Editing a minibinder against a Deinococcus transcriptional repressor

The binder covered a mostly helical surface of the repressor, a Deinococcus protein, where small polar residues lay beside a leucine, a tyrosine and exposed arginines. All structures and binding outcomes described here came from prediction, not from measurement.

Target sequence: MTMVRNTRQRQAVLQALQTTRSHPDAASIHKAVRQDLPSISLGTVYRTLDALVAGGLAVTIERAGQATRYDFRRDDHHHHAVCRSCGAIFDLEVKDAPHLPPSQLPSGFQVADVRLEVHGFCAECQ

Starting binder, 88 residues: VTKEEALRLVEKLKRKFAEIGVKVKFISPKHYEGMTAEEIIKLEIDDVKNFDYDEIIDATPEQRRRAEEYLKERLKELEELLRRARSQ

Folding the sequences together gives this model.
Amino acid sequence: MTMVRNTRQRQAVLQALQTTRSHPDAASIHKAVRQDLPSISLGTVYRTLDALVAGGLAVTIERAGQATRYDFRRDDHHHHAVCRSCGAIFDLEVKDAPHLPPSQLPSGFQVADVRLEVHGFCAECQ
Amino acid sequence: VTKEEALRLVEKLKRKFAEIGVKVKFISPKHYEGMTAEEIIKLEIDDVKNFDYDEIIDATPEQRRRAEEYLKERLKELEELLRRARSQ
């Protein structure tokens, strides 16, 4: 995903994968994205999904005789607590990170990652 | 039309883009493993018909023009191959 040119088509594929709790195949993602982008090719969907897997943002689920399924990697290692007094940073293990509905985002905003950060005072800075 | 014939045409067309020097990502070959010849041809036709020309970045005007001419030629070849596949 690093230097991949960010197009409206690629953003739509990423968003469709991010917002589902199912493990869709490429055809299912293509069908969902076509509702807003009728001209998107299935080839673009495959290329975008391959890039997400190569970039570590998605994983494949392979079963013999079935189409490849994709799961967006939700990584809670991105969550931190920060002490406002001493600046210490603690890793948080957050099982159920919050999600924002698309209506609470700027128009056309594509969510790539959600990071929870809490600010407070550690035991030593009380 | 066999799957091997469809794949050979796909590969031949990929080589033409390399000769032009235009950087375009092609569909990974692993995705063809579960498809019939007709499905492969339809996928490629869909991809060519709906090709996002903004994906041809860092191309000179001449390279862009040659790529556009080639995609029109590729579409003609793919549509003929589809007709053959359906008549079998």
């Amino acid at each position: 995903m690093t230097m991949v040119r960010n197009t409206r088509q690629r953003q739509a594929v990423l968003q469709a994968l991010q917002t589902t709790r199912s493990h869709p195949d490429a055809a299912s993602i293509h069908k969902a994205v076509r509702q807003d982008l009728p001209s998107i090719s299935l080839g673009t969907v495959y290329r975008t999904l391959d890039a997400l897997v190569a970039g570590g943002l998605a994983v494949t689920i392979e079963r013999a005789g079935q189409a490849t399924r994709y799961d967006f990697r939700r990584d809670d290692h991105h969550h931190h607590a920060v002490c406002r007094s001493c600046g210490a940073i603690f890793d948080l293990e957050v099982k159920d990170a919050p999600h924002l509905p698309p209506s609470q985002l700027p128009s056309g905003f594509q969510v790539a990652d959600v990071r929870l950060e809490v600010h407070g005072f550690c035991a030593e800075c009380q | 039309v066999t799957k091997e014939e469809a794949l050979r045409l796909v590969e031949k067309l990929k080589r033409k883009f390399a000769e032009i020097g235009v950087k375009v990502k092609f569909i990974s070959p692993k995705h063809y493993e579960g498809m019939t010849a007709e499905e492969i041809i339809k996928l490629e036709i869909d991809d060519v018909k709906n090709f996002d020309y903004d994906e041809i970045i860092d191309a000179t005007p001449e390279q862009r023009r040659r790529a556009e001419e080639y995609l029109k030629e590729r579409l003609k070849e793919l549509e003929e191959l589809l007709r053959r596949a359906r008549s079998q």

At the start, the binder's I27, H31, M35 and L43 gathered around target Y46. Along the binder's third helix, D46, D47 and N50 met target S39, S41, L42 and R47. Each mutant was built on the baseline, the best design up to that point, and compared with it. All edits refer to binder positions.

Mutant 1, D46->M/E55->D, was predicted to bind more weakly. Binder D46 had rested against target S41 and hydrogen-bonded to the backbone of L42, while loop residue E55 only grazed target Q9 and T44. The mutant could not be placed reliably, so its contacts were unknown. Methionine lacks a carboxylate to accept the backbone bond, a plausible but unisolated cause.

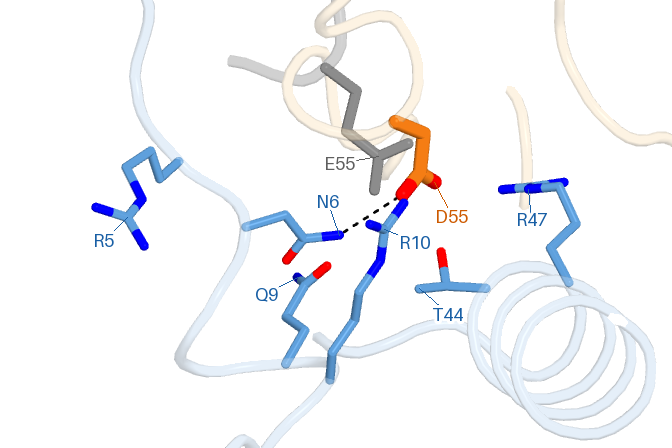
E55->D near target R5, Q9, T44 and R47, with the old side chain gray, the new one orange and target residues blue. Only one of the repeated predictions is pictured each time, with dashes for its possible hydrogen bonds; the description keeps to bonds found in a majority of the models.

Mutant 2, L43->K/D47->T/E55->D, was a far poorer predicted binder. Binder L43 had lain against target L42 and Y46, and D47 had made a hydrogen bond to target S41 and a salt bridge with R47. No dependable binding mode emerged. Putting a charge on a hydrophobic patch and removing the arginine's partner could both have contributed.

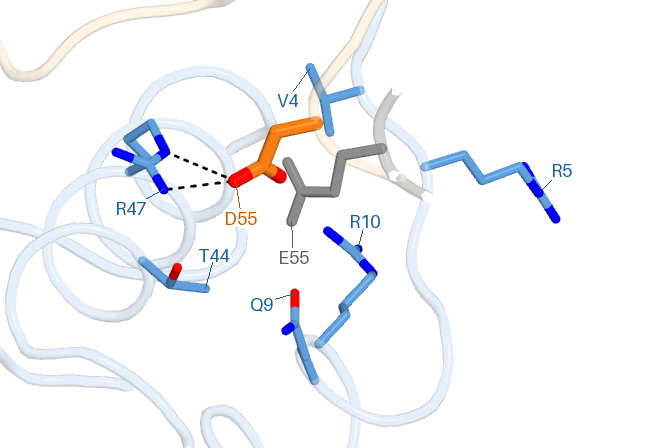
E55->D with target R5, Q9, T44 and R47.

For mutant 3, D46->I/E55->Q, the predicted effect was negative, and the placement was again uncertain. Isoleucine cannot reproduce the side-chain bond from binder D46 to the target L42 backbone, although the lost charge at binder position 55 may also have mattered.

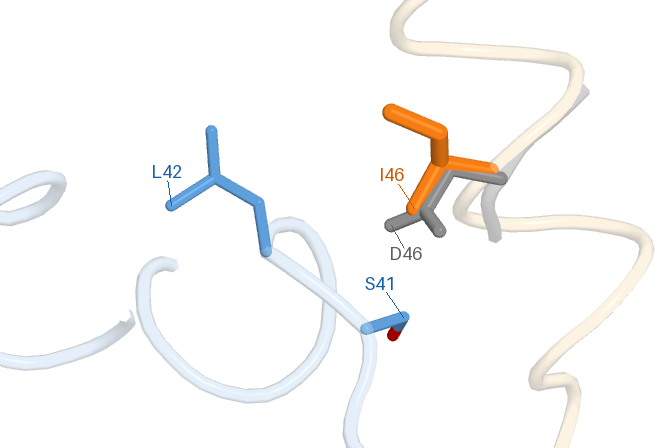
D46->I, overlaid on the baseline pose, beside target S41 and L42.

Mutant 4, D47->M, was expected to reduce affinity. It gave no trustworthy complex, but as a lone edit it showed that aspartate was preferred to methionine here, presumably because an uncharged, greasy side chain cannot satisfy target S41 and R47.

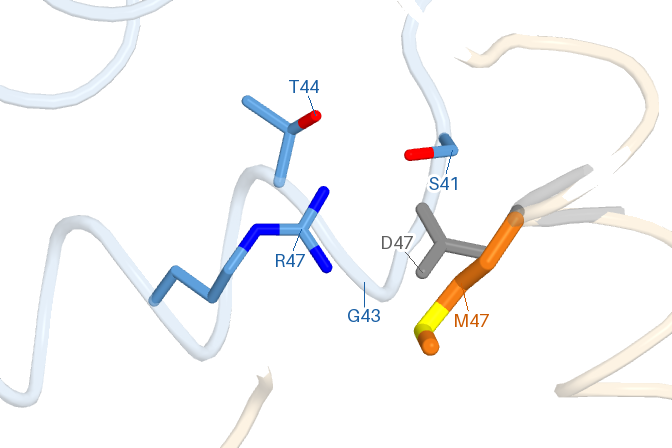
D47->M, overlaid on the baseline pose, with target S41, G43, T44 and R47.

With mutant 5, D46->A/D47->R/N50->L, the modelled interaction got much weaker. The edits removed the third helix's acidic anchors and replaced binder N50, which had touched target S39, with a hydrophobic residue. The docking was unresolved, though an arginine facing target R47 would probably be repelled.

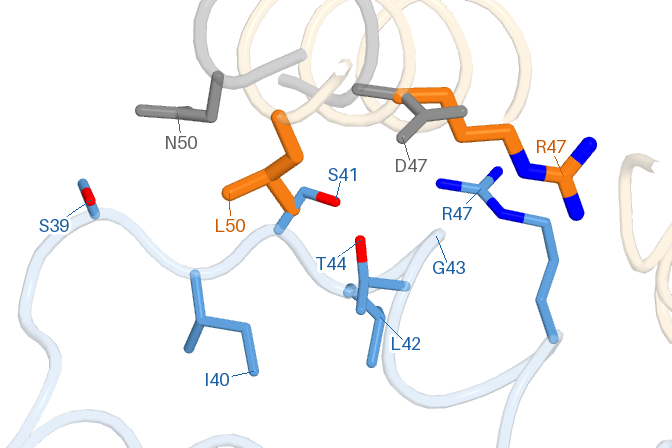
N50->L and D47->R, overlaid on the baseline pose, near target S39, S41, T44 and R47.

Mutant 6, I27->V/G34->H, was predicted to bind much more tightly and became the baseline. In a binder loop, the smaller V27 kept isoleucine's contacts with target G43 and Y46. Binder G34 had made no lasting contact, whereas histidine reached Q66 and A67 in a target loop. That added surface was an appealing explanation, but neither edit was tested alone.

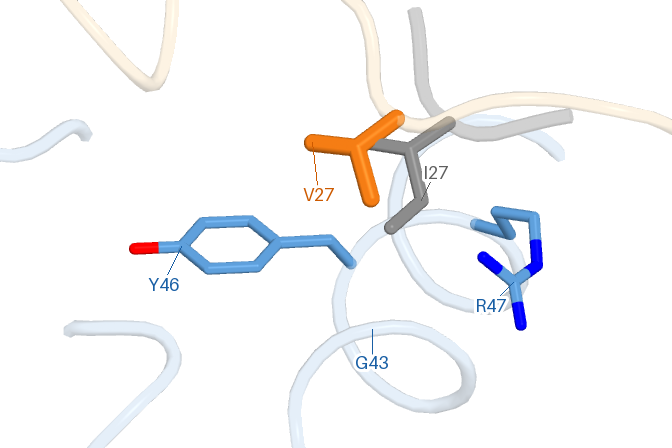
I27->V against target G43, Y46 and R47.

Mutant 7, L13->H/I56->L/E68->R, was expected to enhance affinity, and its edits were carried forward too. These positions, in the binder's first helix, a loop and the fourth helix, had no regular contact with the target before or after. Elsewhere, binder N50 gained contact with target S41, and binder D52 formed a hydrogen bond to target Q9. The benefit seemed indirect, perhaps a small shift in how the binder sat.

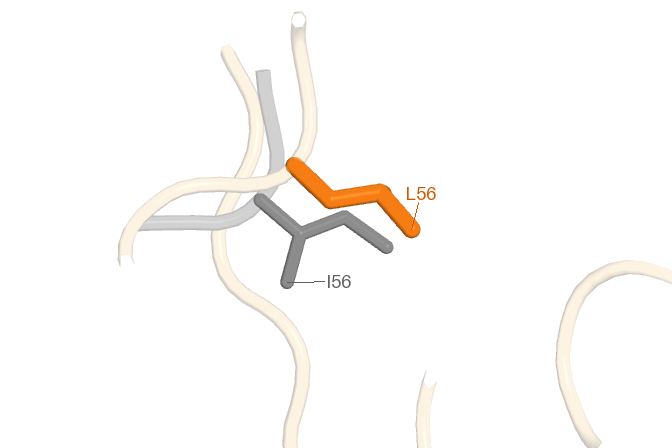
I56->L, with no target residue close enough to be drawn.

Mutant 8, E44->R, had a strongly negative predicted effect. Neither side chain at this third-helix position engaged the target. Binder H31 gained contact with target D50, but binder K30 lost its salt bridge with target E62, and binder E55 lost both a hydrogen bond to target T44 and a salt bridge with R47. The charge reversal may have disturbed the binder's own structure or its attraction to this arginine-bearing surface.

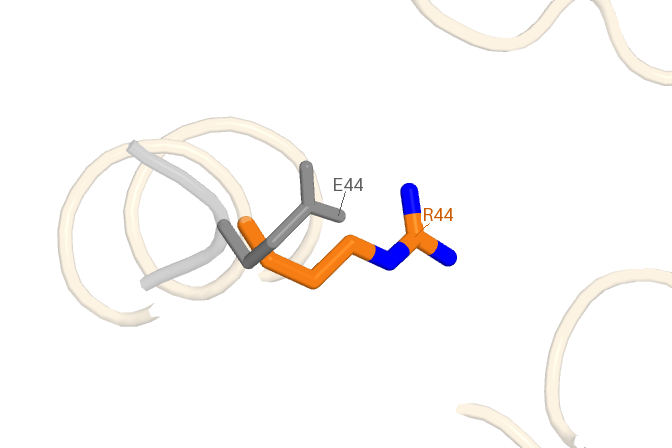
E44->R, with no target residue within drawing range.

Mutant 9, K16->R/F26->W, was a poorer predicted binder. Position 16, in the binder's first helix, stayed off the target, and at loop position 26 tryptophan only skimmed target R47, as phenylalanine had. Binder H31 gained contact with target D50, but binder N50, D52 and E55 lost their links to target S41, Q9 and T44, respectively.

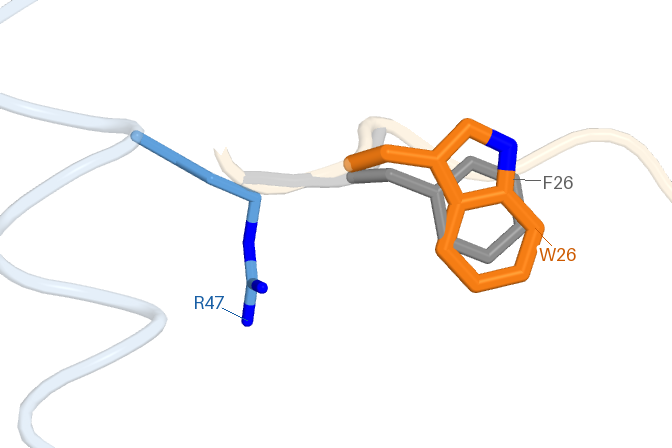
F26->W beside target R47.

The modelled interaction also got weaker in mutant 10, F26->W/V48->I. Tryptophan again added little against target R47, and position 48 in the binder's third helix remained out of contact. Binder K25 now touched R47, while binder N50 and D52 again let go of target S41 and Q9. Tryptophan's bulk was the shared suspect, though it was never tried by itself.

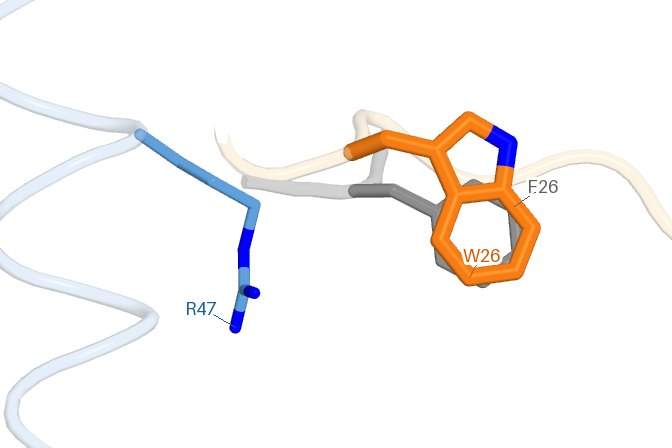
F26->W next to target R47.

Mutant 11, S28->N/K76->P, was expected to reduce affinity. Binder loop position 28 brushed target D50 with either side chain, and position 76 made no stable contact, so the interface offered no explanation. Proline may have disrupted the binder's fourth helix.

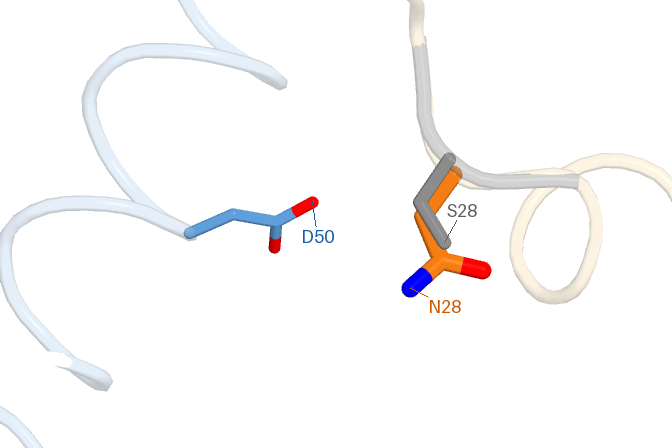
S28->N near target D50.

Mutant 12, D47->N/D54->L, was predicted to bind far more weakly. Asparagine bonded to the backbone of target G43, giving up aspartate's links to S41 and R47. Binder loop residue D54 had touched target T2 and R5 and formed a salt bridge with R5, whereas leucine merely leaned on R5. Binder D52 and E55 also lost their hydrogen bonds. New contacts from binder K25 and H31 apparently could not make up for the lost charge pairing.

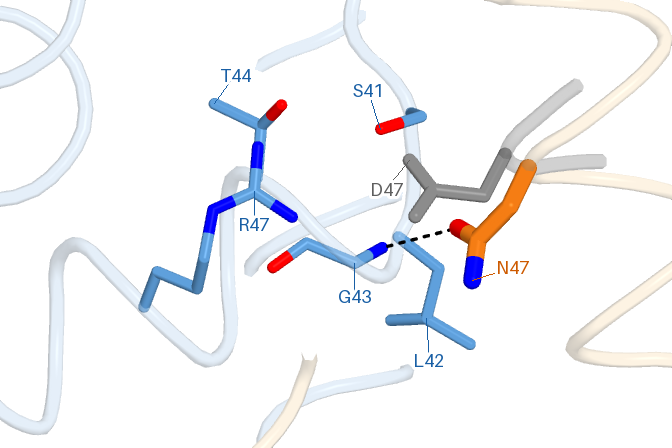
D47->N with target S41, G43, T44 and R47.

For mutant 13, D46->E/E55->D, the predicted effect was negative. Glutamate at binder position 46 preserved the contacts with target S41 and the L42 backbone. The shorter aspartate at 55, however, left target T44 and R47 and paired with R5. Binder L43 gained target G43, while binder N50 and D52 lost target S41 and Q9. Side-chain length thus seemed to matter even with the charges unchanged.

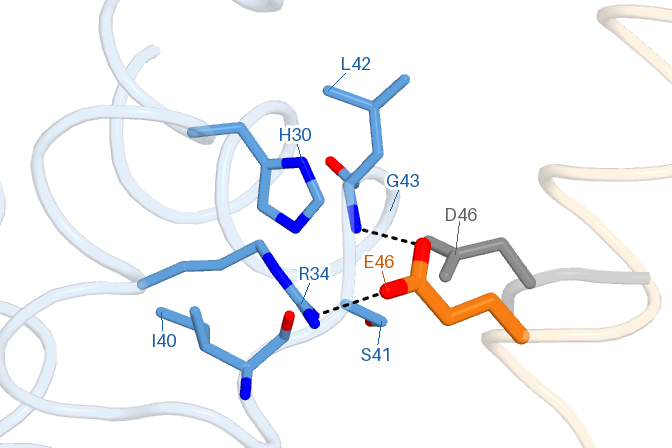
D46->E among target H30, S41, L42 and G43.

Mutant 14, V24->F, was a better predicted binder and became the baseline. Valine in this binder loop had no persistent target contact, but phenylalanine lay against target R47. An aromatic ring suits arginine's long stem and flat charged tip, and this contact probably accounted for the gain.

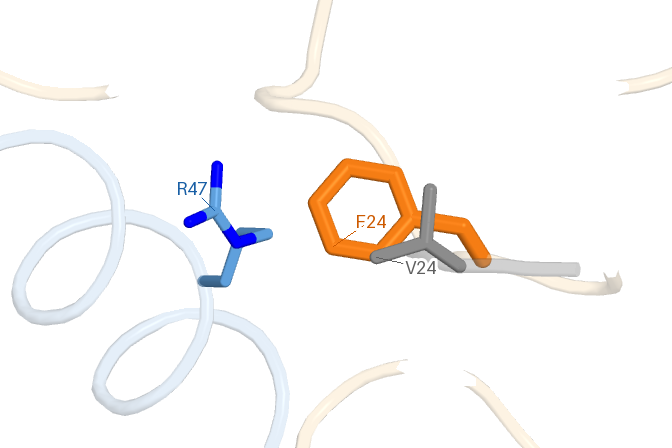
V24->F beside target R47.

Mutant 15, F24->V/K30->L/D46->A, was expected to reduce affinity sharply. Valine gave up the contact with target R47, and leucine in the binder's second helix lost the salt bridge with target E62. Alanine hardly reached target S41 and made no bond to the L42 backbone. Binder L43 gained target G43, but the links from binder N50, D52 and E55 to target S41, Q9 and T44 disappeared. The blame could not be divided among the edits.

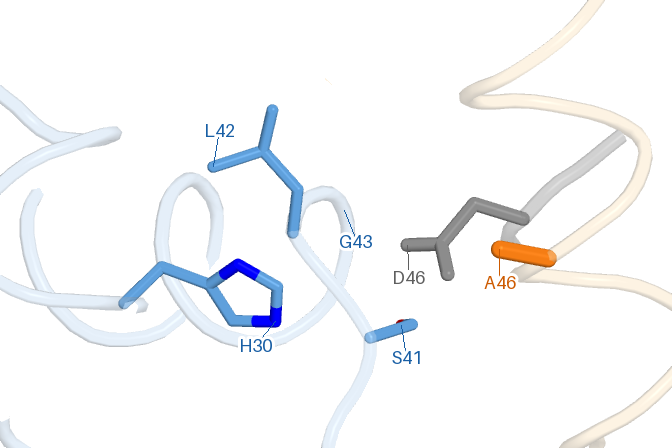
D46->A near target H30, S41, L42 and G43.

With mutant 16, L43->Y/D54->Q, the modelled interaction got weaker. Tyrosine kept leucine's contacts with target L42 and Y46 and added G43. Binder V27 shifted from G43 to target R47, and the backbone of binder S28 bonded to target D50. Glutamine still touched target R5 but could not form the salt bridge. Either that loss or crowding by tyrosine may have outweighed the additions.

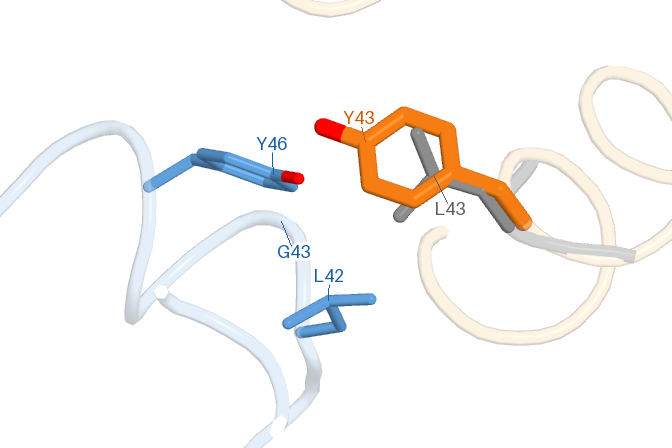
L43->Y against target L42, G43 and Y46.

The best design was therefore mutant 14, carrying L13->H/V24->F/I27->V/G34->H/I56->L/E68->R. It was a far better predicted binder than the start, with a confidently modelled interface.

Final sequence: VTKEEALRLVEKHKRKFAEIGVKFKFVSPKHYEHMTAEEIIKLEIDDVKNFDYDELIDATPEQRRRAREYLKERLKELEELLRRARSQ

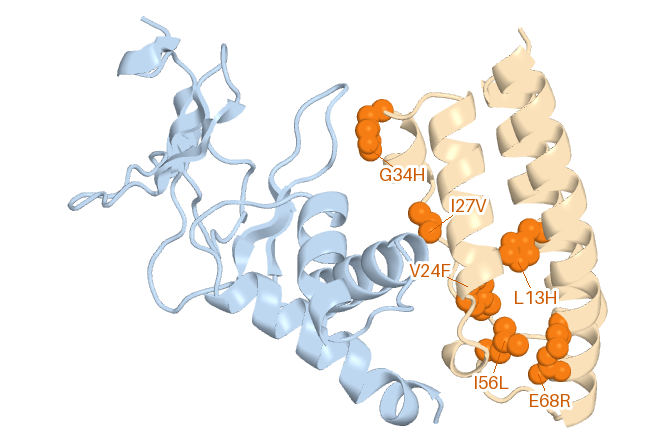
The final complex, with the target pale blue, the binder pale orange and side chains that differ from the start shown as orange spheres.

The predictions favored a hydrophobic cluster around target L42, G43 and Y46, supplied by binder V27, M35 and L43, with binder H31 touching Y46 and bonding to target D50. They also favored acids of suitable length: binder D46 for the target L42 backbone, D47 for target S41 and R47, E55 for target T44 and R47, D54 for target R5 and D52 for target Q9. An aromatic ring at binder position 24 further covered R47. At the edges, the best design set binder K30 against target E62, H34 against target Q66 and A67, and N50 against target S39 and S41.

The predictions argued against neutralizing the interface acids, shortening binder E55, enlarging F26 to tryptophan or putting proline in the fourth helix, though most of that evidence came from combined edits. The clearest single edits to avoid were D47->M and E44->R, the latter a reminder that a binder residue need not touch the target to affect predicted affinity.